Designing a minibinder against a SiaC family protein

The target is a SiaC family regulatory phosphoprotein domain-containing protein from Bacteroidota: MKTQIPAQAKTPLVEKDLELNIIKIVGVLIPENPMLFFEELYSFTEEFLQKTKKLNLHVDLEYFNTSSARYLYDYLKKVIPISDLQLTWFYDSDDEDILESGKEFEELCKIKFEFVEK

The starting design is a minibinder of 90 residues: EDIEEVIKRLFEAMVNGDYDSMDEEFDELEEFEDYDEEDLIDIFEDFLEDYGDFVLENSGESSEEIEDFLEEAMIFFKIILRQLRRRKRR

A model of the two together, with the target as the first chain:
């Protein structure tokens, strides 16, 4: 069973901690093939959810492009109904665009996010 | 072409799940330097009103389903505009 999806130049690190019920997504999200990355992310998440329905999802993205924003939204819409999801959106204090994007994703997803300043 | 056509194609790409076209139309939208965020929101809002009227008249969707969809589209457009803002500042 994979414990992580390793980071690459244009895709984030994804890792899990089953003891804490955490999946972390960290880095930049500008994949050349966003469909392929998100298929792998969803499969990783489904395997996690076979072990526990409680999921603390940590989203720590430095940058993402337009298509990845849509794929991220679609991913969250698929995960929300099949899990007990808590989402933590990380942002640097000097990056208001990431924080505000997180609030817009929160509005789209219709669940409360936690926002954590790095 | 003109900015209204770019916004229309971006919306159509969003609806059809044509995410490669979304990136292309976003790149074209960036070239319209004379439009600020408020201008783009106004243009998109006008487009959504026309689209909503058309779908209400030509589909079996309820007005509530259409309203929810248009609200989602506007919120998502704001995420896209943040990417334009980042490019202009950086």
């Amino acid at each position: 069973m994979k414990t992580q999806i390793p980071a690459q130049a244009k895709t984030p690190l994804v890792e899990k901690d089953l003891e804490l019920n955490i999946i972390k997504i960290v880095g930049v999200l500008i994949p050349e093939n966003p469909m392929l990355f998100f298929e792998e992310l969803y499969s990783f998440t489904e395997e996690f959810l076979q072990k526990t329905k409680k999921l603390n999802l940590h989203v720590d993205l430095e940058y993402f492009n337009t298509s990845s924003a849509r794929y991220l939204y679609d991913y969250l819409k698929k995960v929300i109904p099949i899990s007990d999801l808590q989402l933590t959106w990380f942002y640097d204090s000097d990056d208001e665009d990431i924080l505000e994007s997180g609030k817009e994703f929160e509005e789209l997803c219709k669940i409360k996010f936690e926002f954590v300043e790095k | 072409e003109d900015i209204e056509e770019v916004i229309k194609r971006l919306f159509e790409a969003m609806v059809n799940g044509d995410y490669d076209s979304m990136d292309e139309e976003f790149d074209e939208l960036e070239e319209f330097e004379d439009y600020d965020e408020e201008d783009l929101i106004d243009i998109f809002e006008d487009f959504l009103e026309d689209y909503g009227d058309f779908v209400l008249e030509n589909s079996g969707e309820s007005s509530e389903e259409i309203e929810d969809f248009l609200e989602e589209a506007m919120i998502f457009f704001k995420i896209i505009l943040r990417q334009l803002r980042r490019r202009k500042r950086r």

The site includes the target's loop from E62 to N65, a helical stretch from T66 to D74, and a largely acidic region from D95 to K110 that also holds nonpolar I98, F105 and L108. The binder faces it with helices 2 and 4. All structures and binding outcomes here are predictions, with no affinity measurements behind them. Each step makes substitutions in the working design, the best so far, and is compared with it.

1. Q: What happens with D23->Y, in the binder's helix 2? A: Predicted affinity decreases sharply, and D23 stays. The aspartate hydrogen-bonds to both the backbone and the side chain of target S67, a job that suits a small carboxylate. With tyrosine, the binder cannot be placed reliably on the target. The ring may be too bulky for this spot, though there are no dependable new contacts to confirm that.

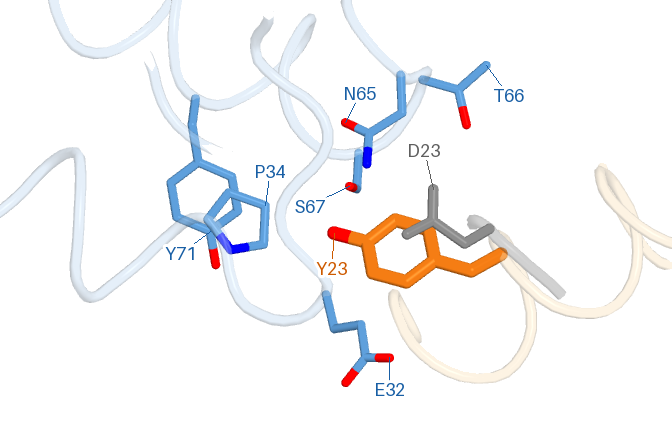
D23->Y near target N65, T66, S67 and Y71, with the old side chain gray, the new one orange and target residues blue. Each close-up shows one of several predicted models, with close polar atoms joined by dashes; the discussion ignores those that don't recur across predictions.

2. Q: How does I79->N, in helix 4, fare? A: It comes out far behind in the prediction and is dropped. Binder I79 rests against target E104 and F105, whereas the asparagine variant has no trustworthy bound arrangement. A polar amide is probably a poor replacement for hydrocarbon beside a phenylalanine ring.

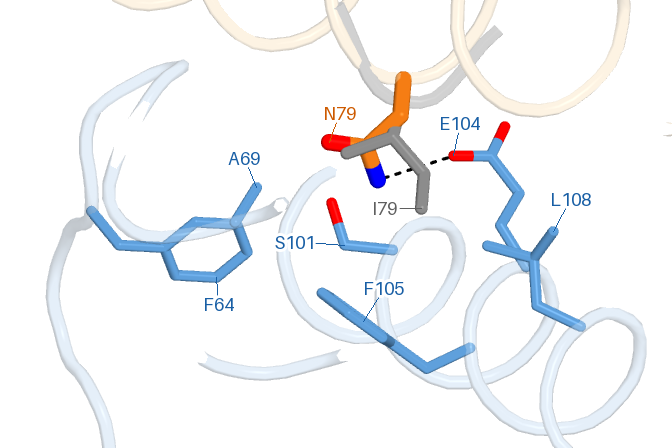
I79->N with target F64, E104, F105 and L108.

3. Q: What follows from F76->N + K78->R, both in helix 4? A: The pair is predicted to weaken binding greatly, so neither is kept. Binder F76 lies against target A69, R70 and L108, while K78 only grazes target E104. After the change, the complex is too uncertain to read. Losing the aromatic ring seems the likelier cause, but this step does not separate the substitutions.

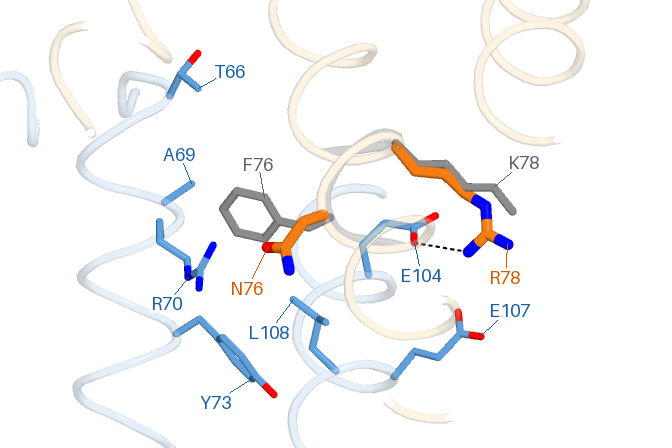
F76->N + K78->R with target A69, R70, Y73, E104 and L108.

4. Q: What about M22->V + I75->V, in helices 2 and 4? A: Predicted affinity is about the same, and the working design stands. Binder M22 reaches target T66 and R70, but the shorter valine makes no lasting contact. V75 still meets target E104, E107 and L108, as isoleucine does. Among other shifts, binder D23 loses its hydrogen bonds to target S67, while F76 picks up target Y73 and I79 picks up target F64. Gains and losses may cancel.

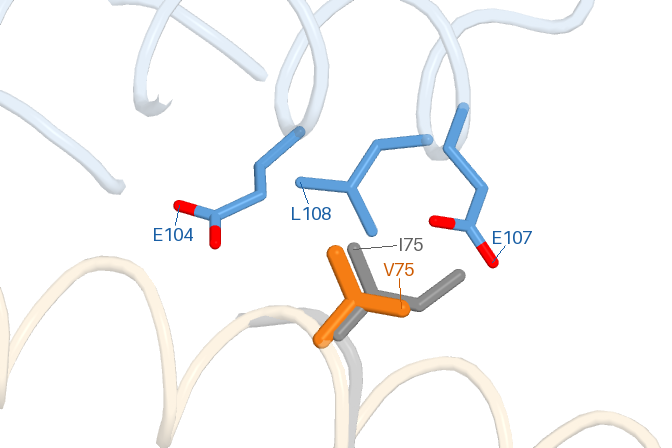
I75->V with target E104, E107 and L108.

5. Q: What does R90->K do at the binder's C terminus? A: It comes out level in the prediction and is not adopted. Neither side chain settles against the target, and the positive charge is conserved, so there is probably little for the interface to register.

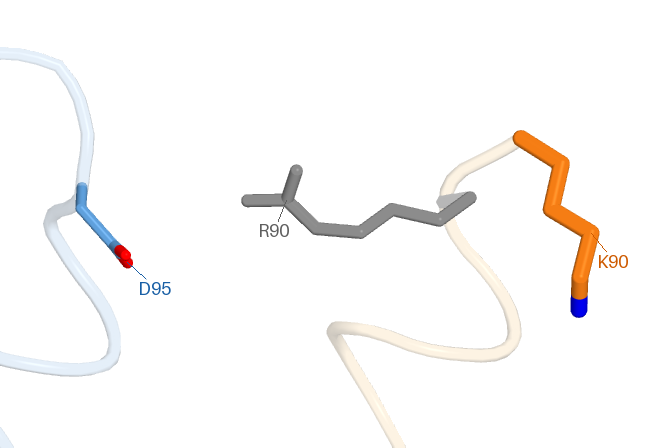
R90->K with target D95.

6. Q: How does the design respond to D23->L in helix 2? A: Predicted affinity decreases, and aspartate remains. Leucine touches target T66 and S67, but its side chain cannot hydrogen-bond to the serine. Binder M22 and F26 also lose their contacts with the target. New contacts elsewhere, including a hydrogen bond from binder Y19 to target R70, apparently do not compensate. Together with the tyrosine result, this suggests that position 23 suits a small polar group.

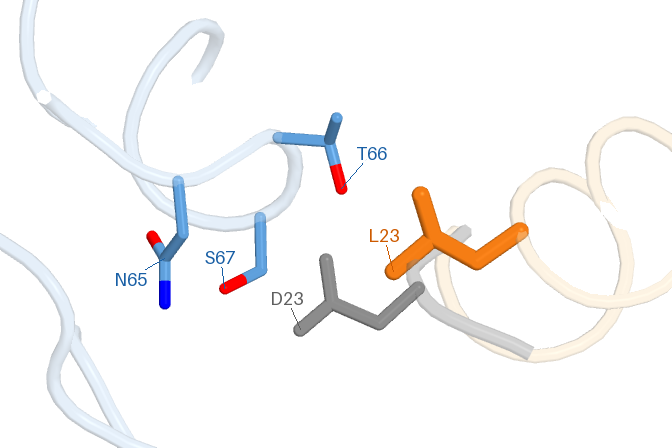
D23->L with target N65, T66 and S67.

7. Q: What comes of R86->H, late in helix 4? A: It is predicted to strengthen binding and enters the working design. Arginine forms a salt bridge with target D95, hydrogen-bonds to the backbone of target E62 and leans on target Y63. Histidine keeps the Y63 contact, hydrogen-bonds to D95, and engages target D97 through packing and a backbone hydrogen bond. Binder Q83 also gains hydrogen bonds to target N65 and T66, and K78 settles against target E104. The compact ring may let the helix seat more closely.

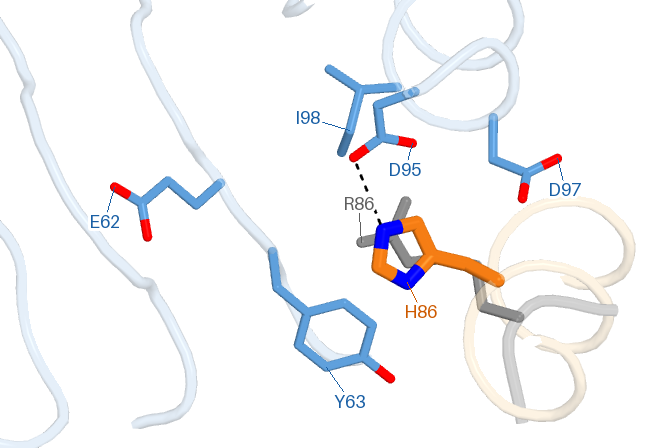
R86->H with target E62, Y63, D95 and D97.

8. Q: Where does K78->D + R90->V, in helix 4 and the tail, leave the design? A: It comes out behind in the prediction, and both are discarded. Binder K78 lies against target E104, and aspartate instead puts a negative charge beside that glutamate. Position 90 has no stable contact either way. Binder H86 also loses its backbone hydrogen bond to target D97, although F76 and R87 gain contacts. Charge repulsion is a plausible cause, but it is not tested alone.

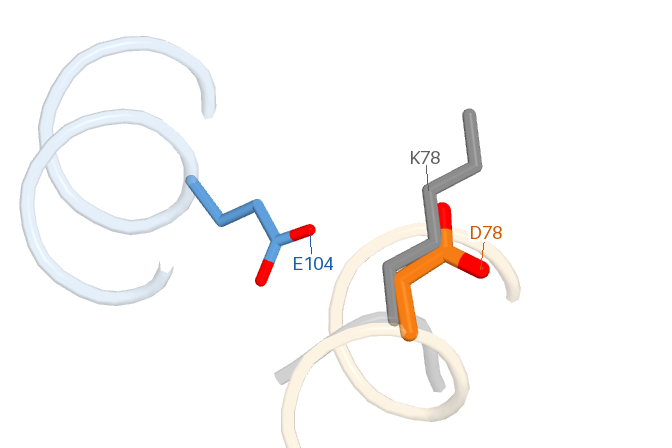
K78->D with target E104.

9. Q: What is the effect of E49->N + R82->K, in helices 3 and 4? A: Predicted affinity increases, and both are carried forward. Position 49 makes no persistent target contact before or after. Lysine at 82 keeps arginine's packing against target E100 and salt bridge with target E104, but gives up the bridge to E100. Meanwhile binder F76 gains contact with target L108, H86 reaches target I98, and R87 hydrogen-bonds to target Y63. The benefit may lie in these adjustments, and neither substitution can claim it alone.

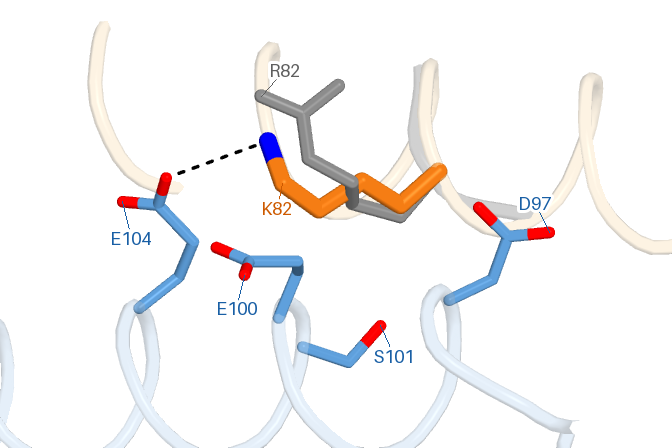
R82->K with target D97, E100, S101 and E104.

10. Q: What happens with K82->I, at the same helix 4 position? A: It comes out ahead in the prediction and joins the working design. The salt bridge to target E104 disappears, as does binder H86's backbone hydrogen bond to target D97. Isoleucine instead nestles against target D97, E100 and S101. Even acidic residues offer carbon atoms to pack against, and a snug branched side chain may be worth more here than a flexible charged one.

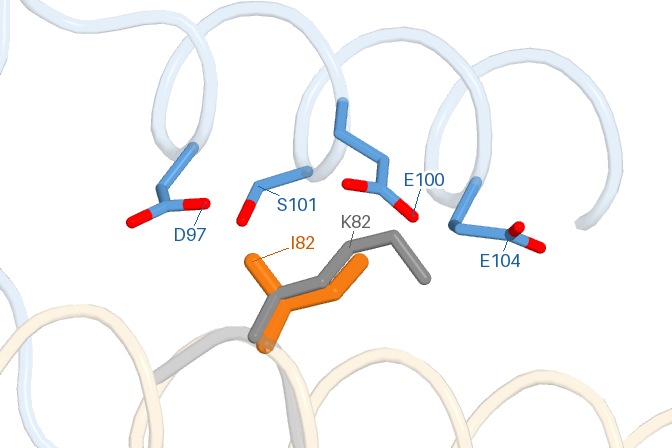
K82->I with target D97, E100, S101 and E104.

11. Q: How does S62->T + E71->K, in a binder loop and helix 4, turn out? A: Predicted binding is essentially unchanged, so neither is retained. Binder position 62 has no regular partner in either form. Binder E71 sits near the like charge of target E107 but forms a salt bridge with target K110, whereas lysine merely brushes E107. Removing a repulsion and an attraction together may be an even trade. A new salt bridge from binder R90 to target D95 brings no evident net gain.

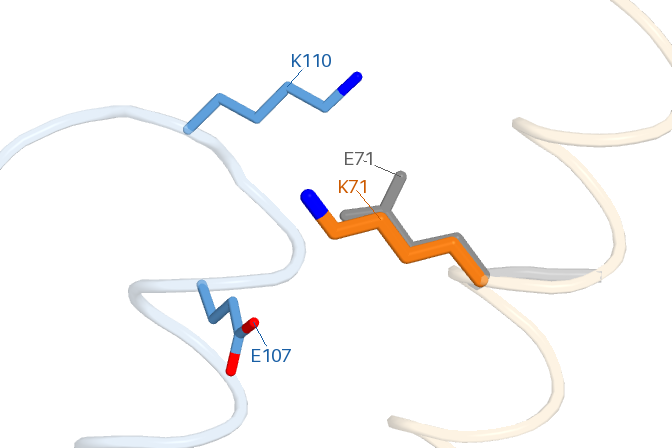
E71->K with target E107 and K110.

12. Q: What does D23->Y + F76->N do across helices 2 and 4? A: Predicted affinity decreases steeply, and the pair is set aside. It removes both the carboxylate that bonds to target S67 and the ring that now touches target A69, R70, Y73 and L108. No reliable bound structure emerges. Since D23->Y alone does similar damage in step 1, the separate cost of F76->N remains unknown.

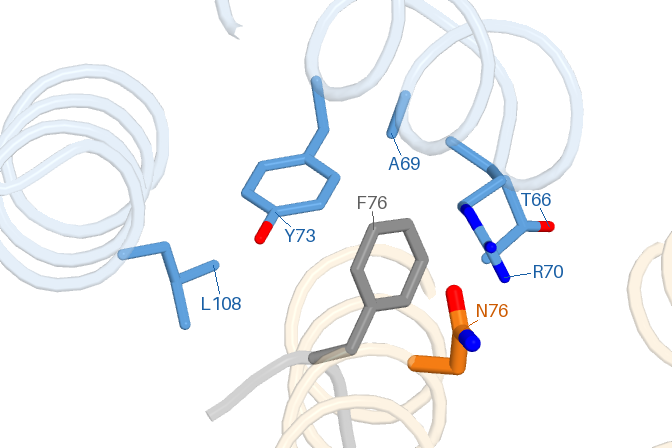
F76->N with target A69, R70, Y73 and L108.

13. Q: What about I79->F, in the middle of the binder's helix 4? A: It is predicted to weaken binding severely, and isoleucine stays. Phenylalanine keeps contact with target F105 but exchanges target E104 for A69 and S101. Further along, binder Q83 stops packing against target F64, and H86 leaves target I98, although E72 gains a salt bridge with target R70. The larger ring may push the helix out of its seat. With asparagine also far behind, this position seems to select for shape as well as nonpolar character.

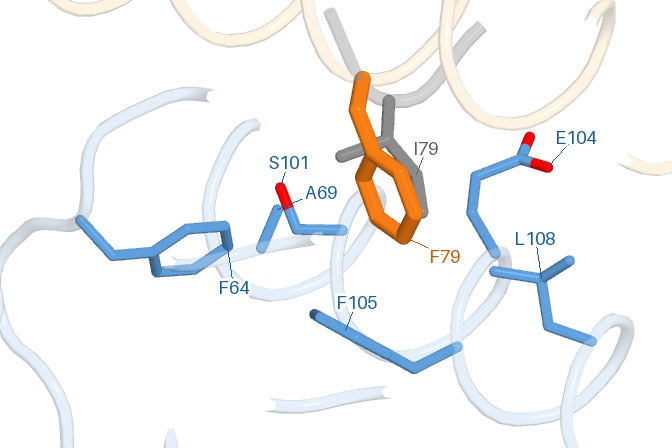
I79->F with target A69, S101, E104 and F105.

14. Q: How does Q83->E, in helix 4, compare? A: It comes out behind in the prediction and is not kept. Glutamine hydrogen-bonds to the backbone of target F64 and N65, and to target T66. Glutamate shifts toward N65 and T66, bonding only to the latter's backbone and side chain. The two residues have nearly the same shape, but an amide can donate hydrogen bonds and a carboxylate cannot, which probably matters against this loop.

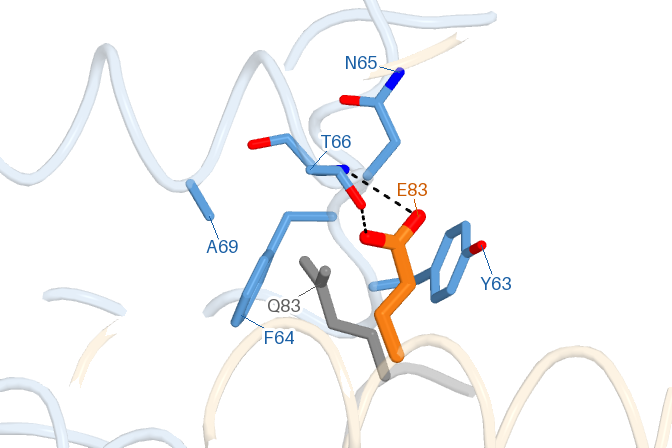
Q83->E with target F64, N65 and T66.

15. Q: What results from Y19->F + F26->A, both in helix 2? A: Predicted affinity holds roughly steady, and the working design is unchanged. Without its hydroxyl, binder residue 19 loses the hydrogen bond to target D74 but still lies against target R70 and Y71. Binder F26 only skims target T66, and alanine packs there. Elsewhere, contacts are traded: for example, binder E72 gains a salt bridge to target K77 while E71 loses its bridge to target K110. Neither the hydroxyl at 19 nor the ring at 26 appears essential in this combination.

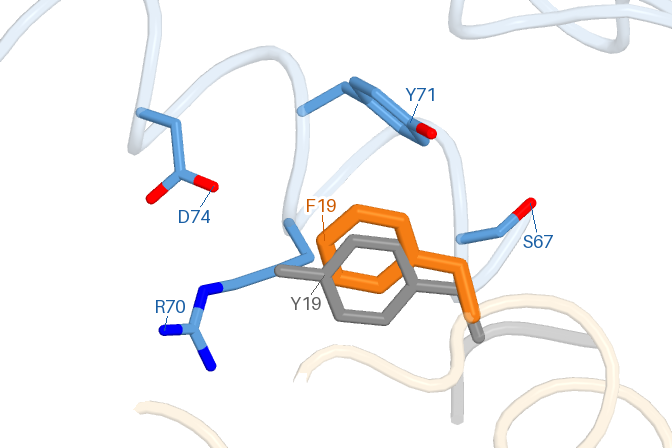
Y19->F with target R70, Y71 and D74.

16. Q: What does D68->Q do, early in helix 4? A: The prediction is about even, and D68 stays. Neither residue holds a contact with the target, which probably explains why removing the charge matters so little.

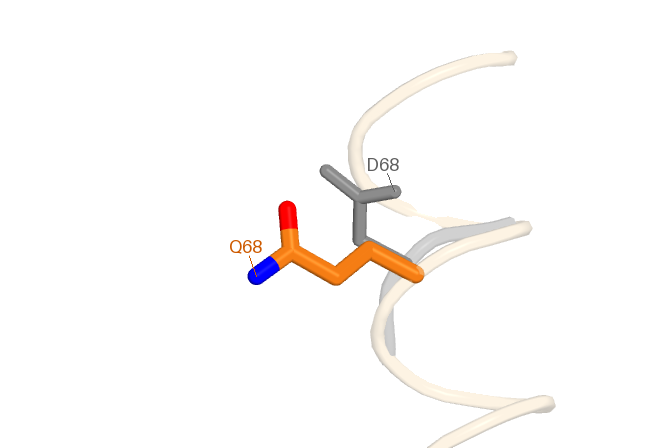
D68->Q, with no target residue close enough to be drawn.

The best design overall is the working design from step 10, carrying E49->N + R82->I + R86->H relative to the start. It comes out far ahead of the starting design in the prediction, and its interface is modelled with confidence.

Its sequence is: EDIEEVIKRLFEAMVNGDYDSMDEEFDELEEFEDYDEEDLIDIFEDFLNDYGDFVLENSGESSEEIEDFLEEAMIFFKIILIQLRHRKRR

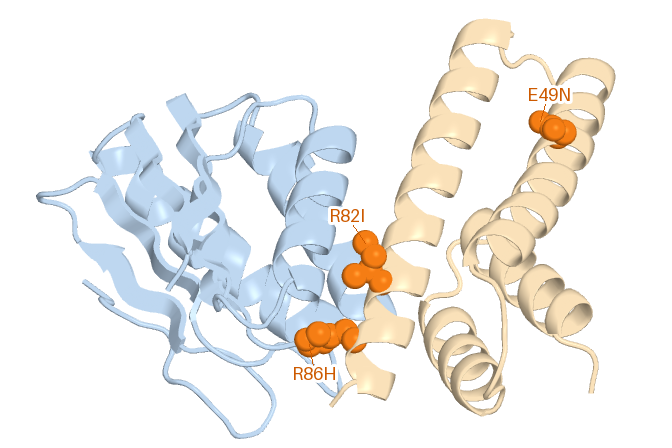
The whole final complex, with the target pale blue, the binder pale orange and the side chains that differ from the start as orange spheres.

Against this target, the predictions favor a nonpolar face on binder helix 4. I75, F76 and I79 cover the target surface around A69, Y73, F105 and L108. Position 79 prefers isoleucine to either asparagine or phenylalanine, while 75 tolerates valine in the pair tried. The ring at 76 looks worth keeping, although it is never changed alone. At 82, isoleucine is favored over lysine despite the acidic surroundings, and at 86, histidine is favored over arginine beside target D95, D97 and I98.

Around that face, the predictions favor well-matched polar groups: aspartate at binder 23 for target S67, and glutamine at 83 for the target's F64 to T66 stretch. Binder R85 and R89 keep salt bridges with target D97, though neither is tested. The predictions argue against larger hydrophobic residues at binder 23, a negative charge at 83, and probably one at 78 beside target E104. Binder positions 62, 68 and 90 show little to gain from the substitutions tried.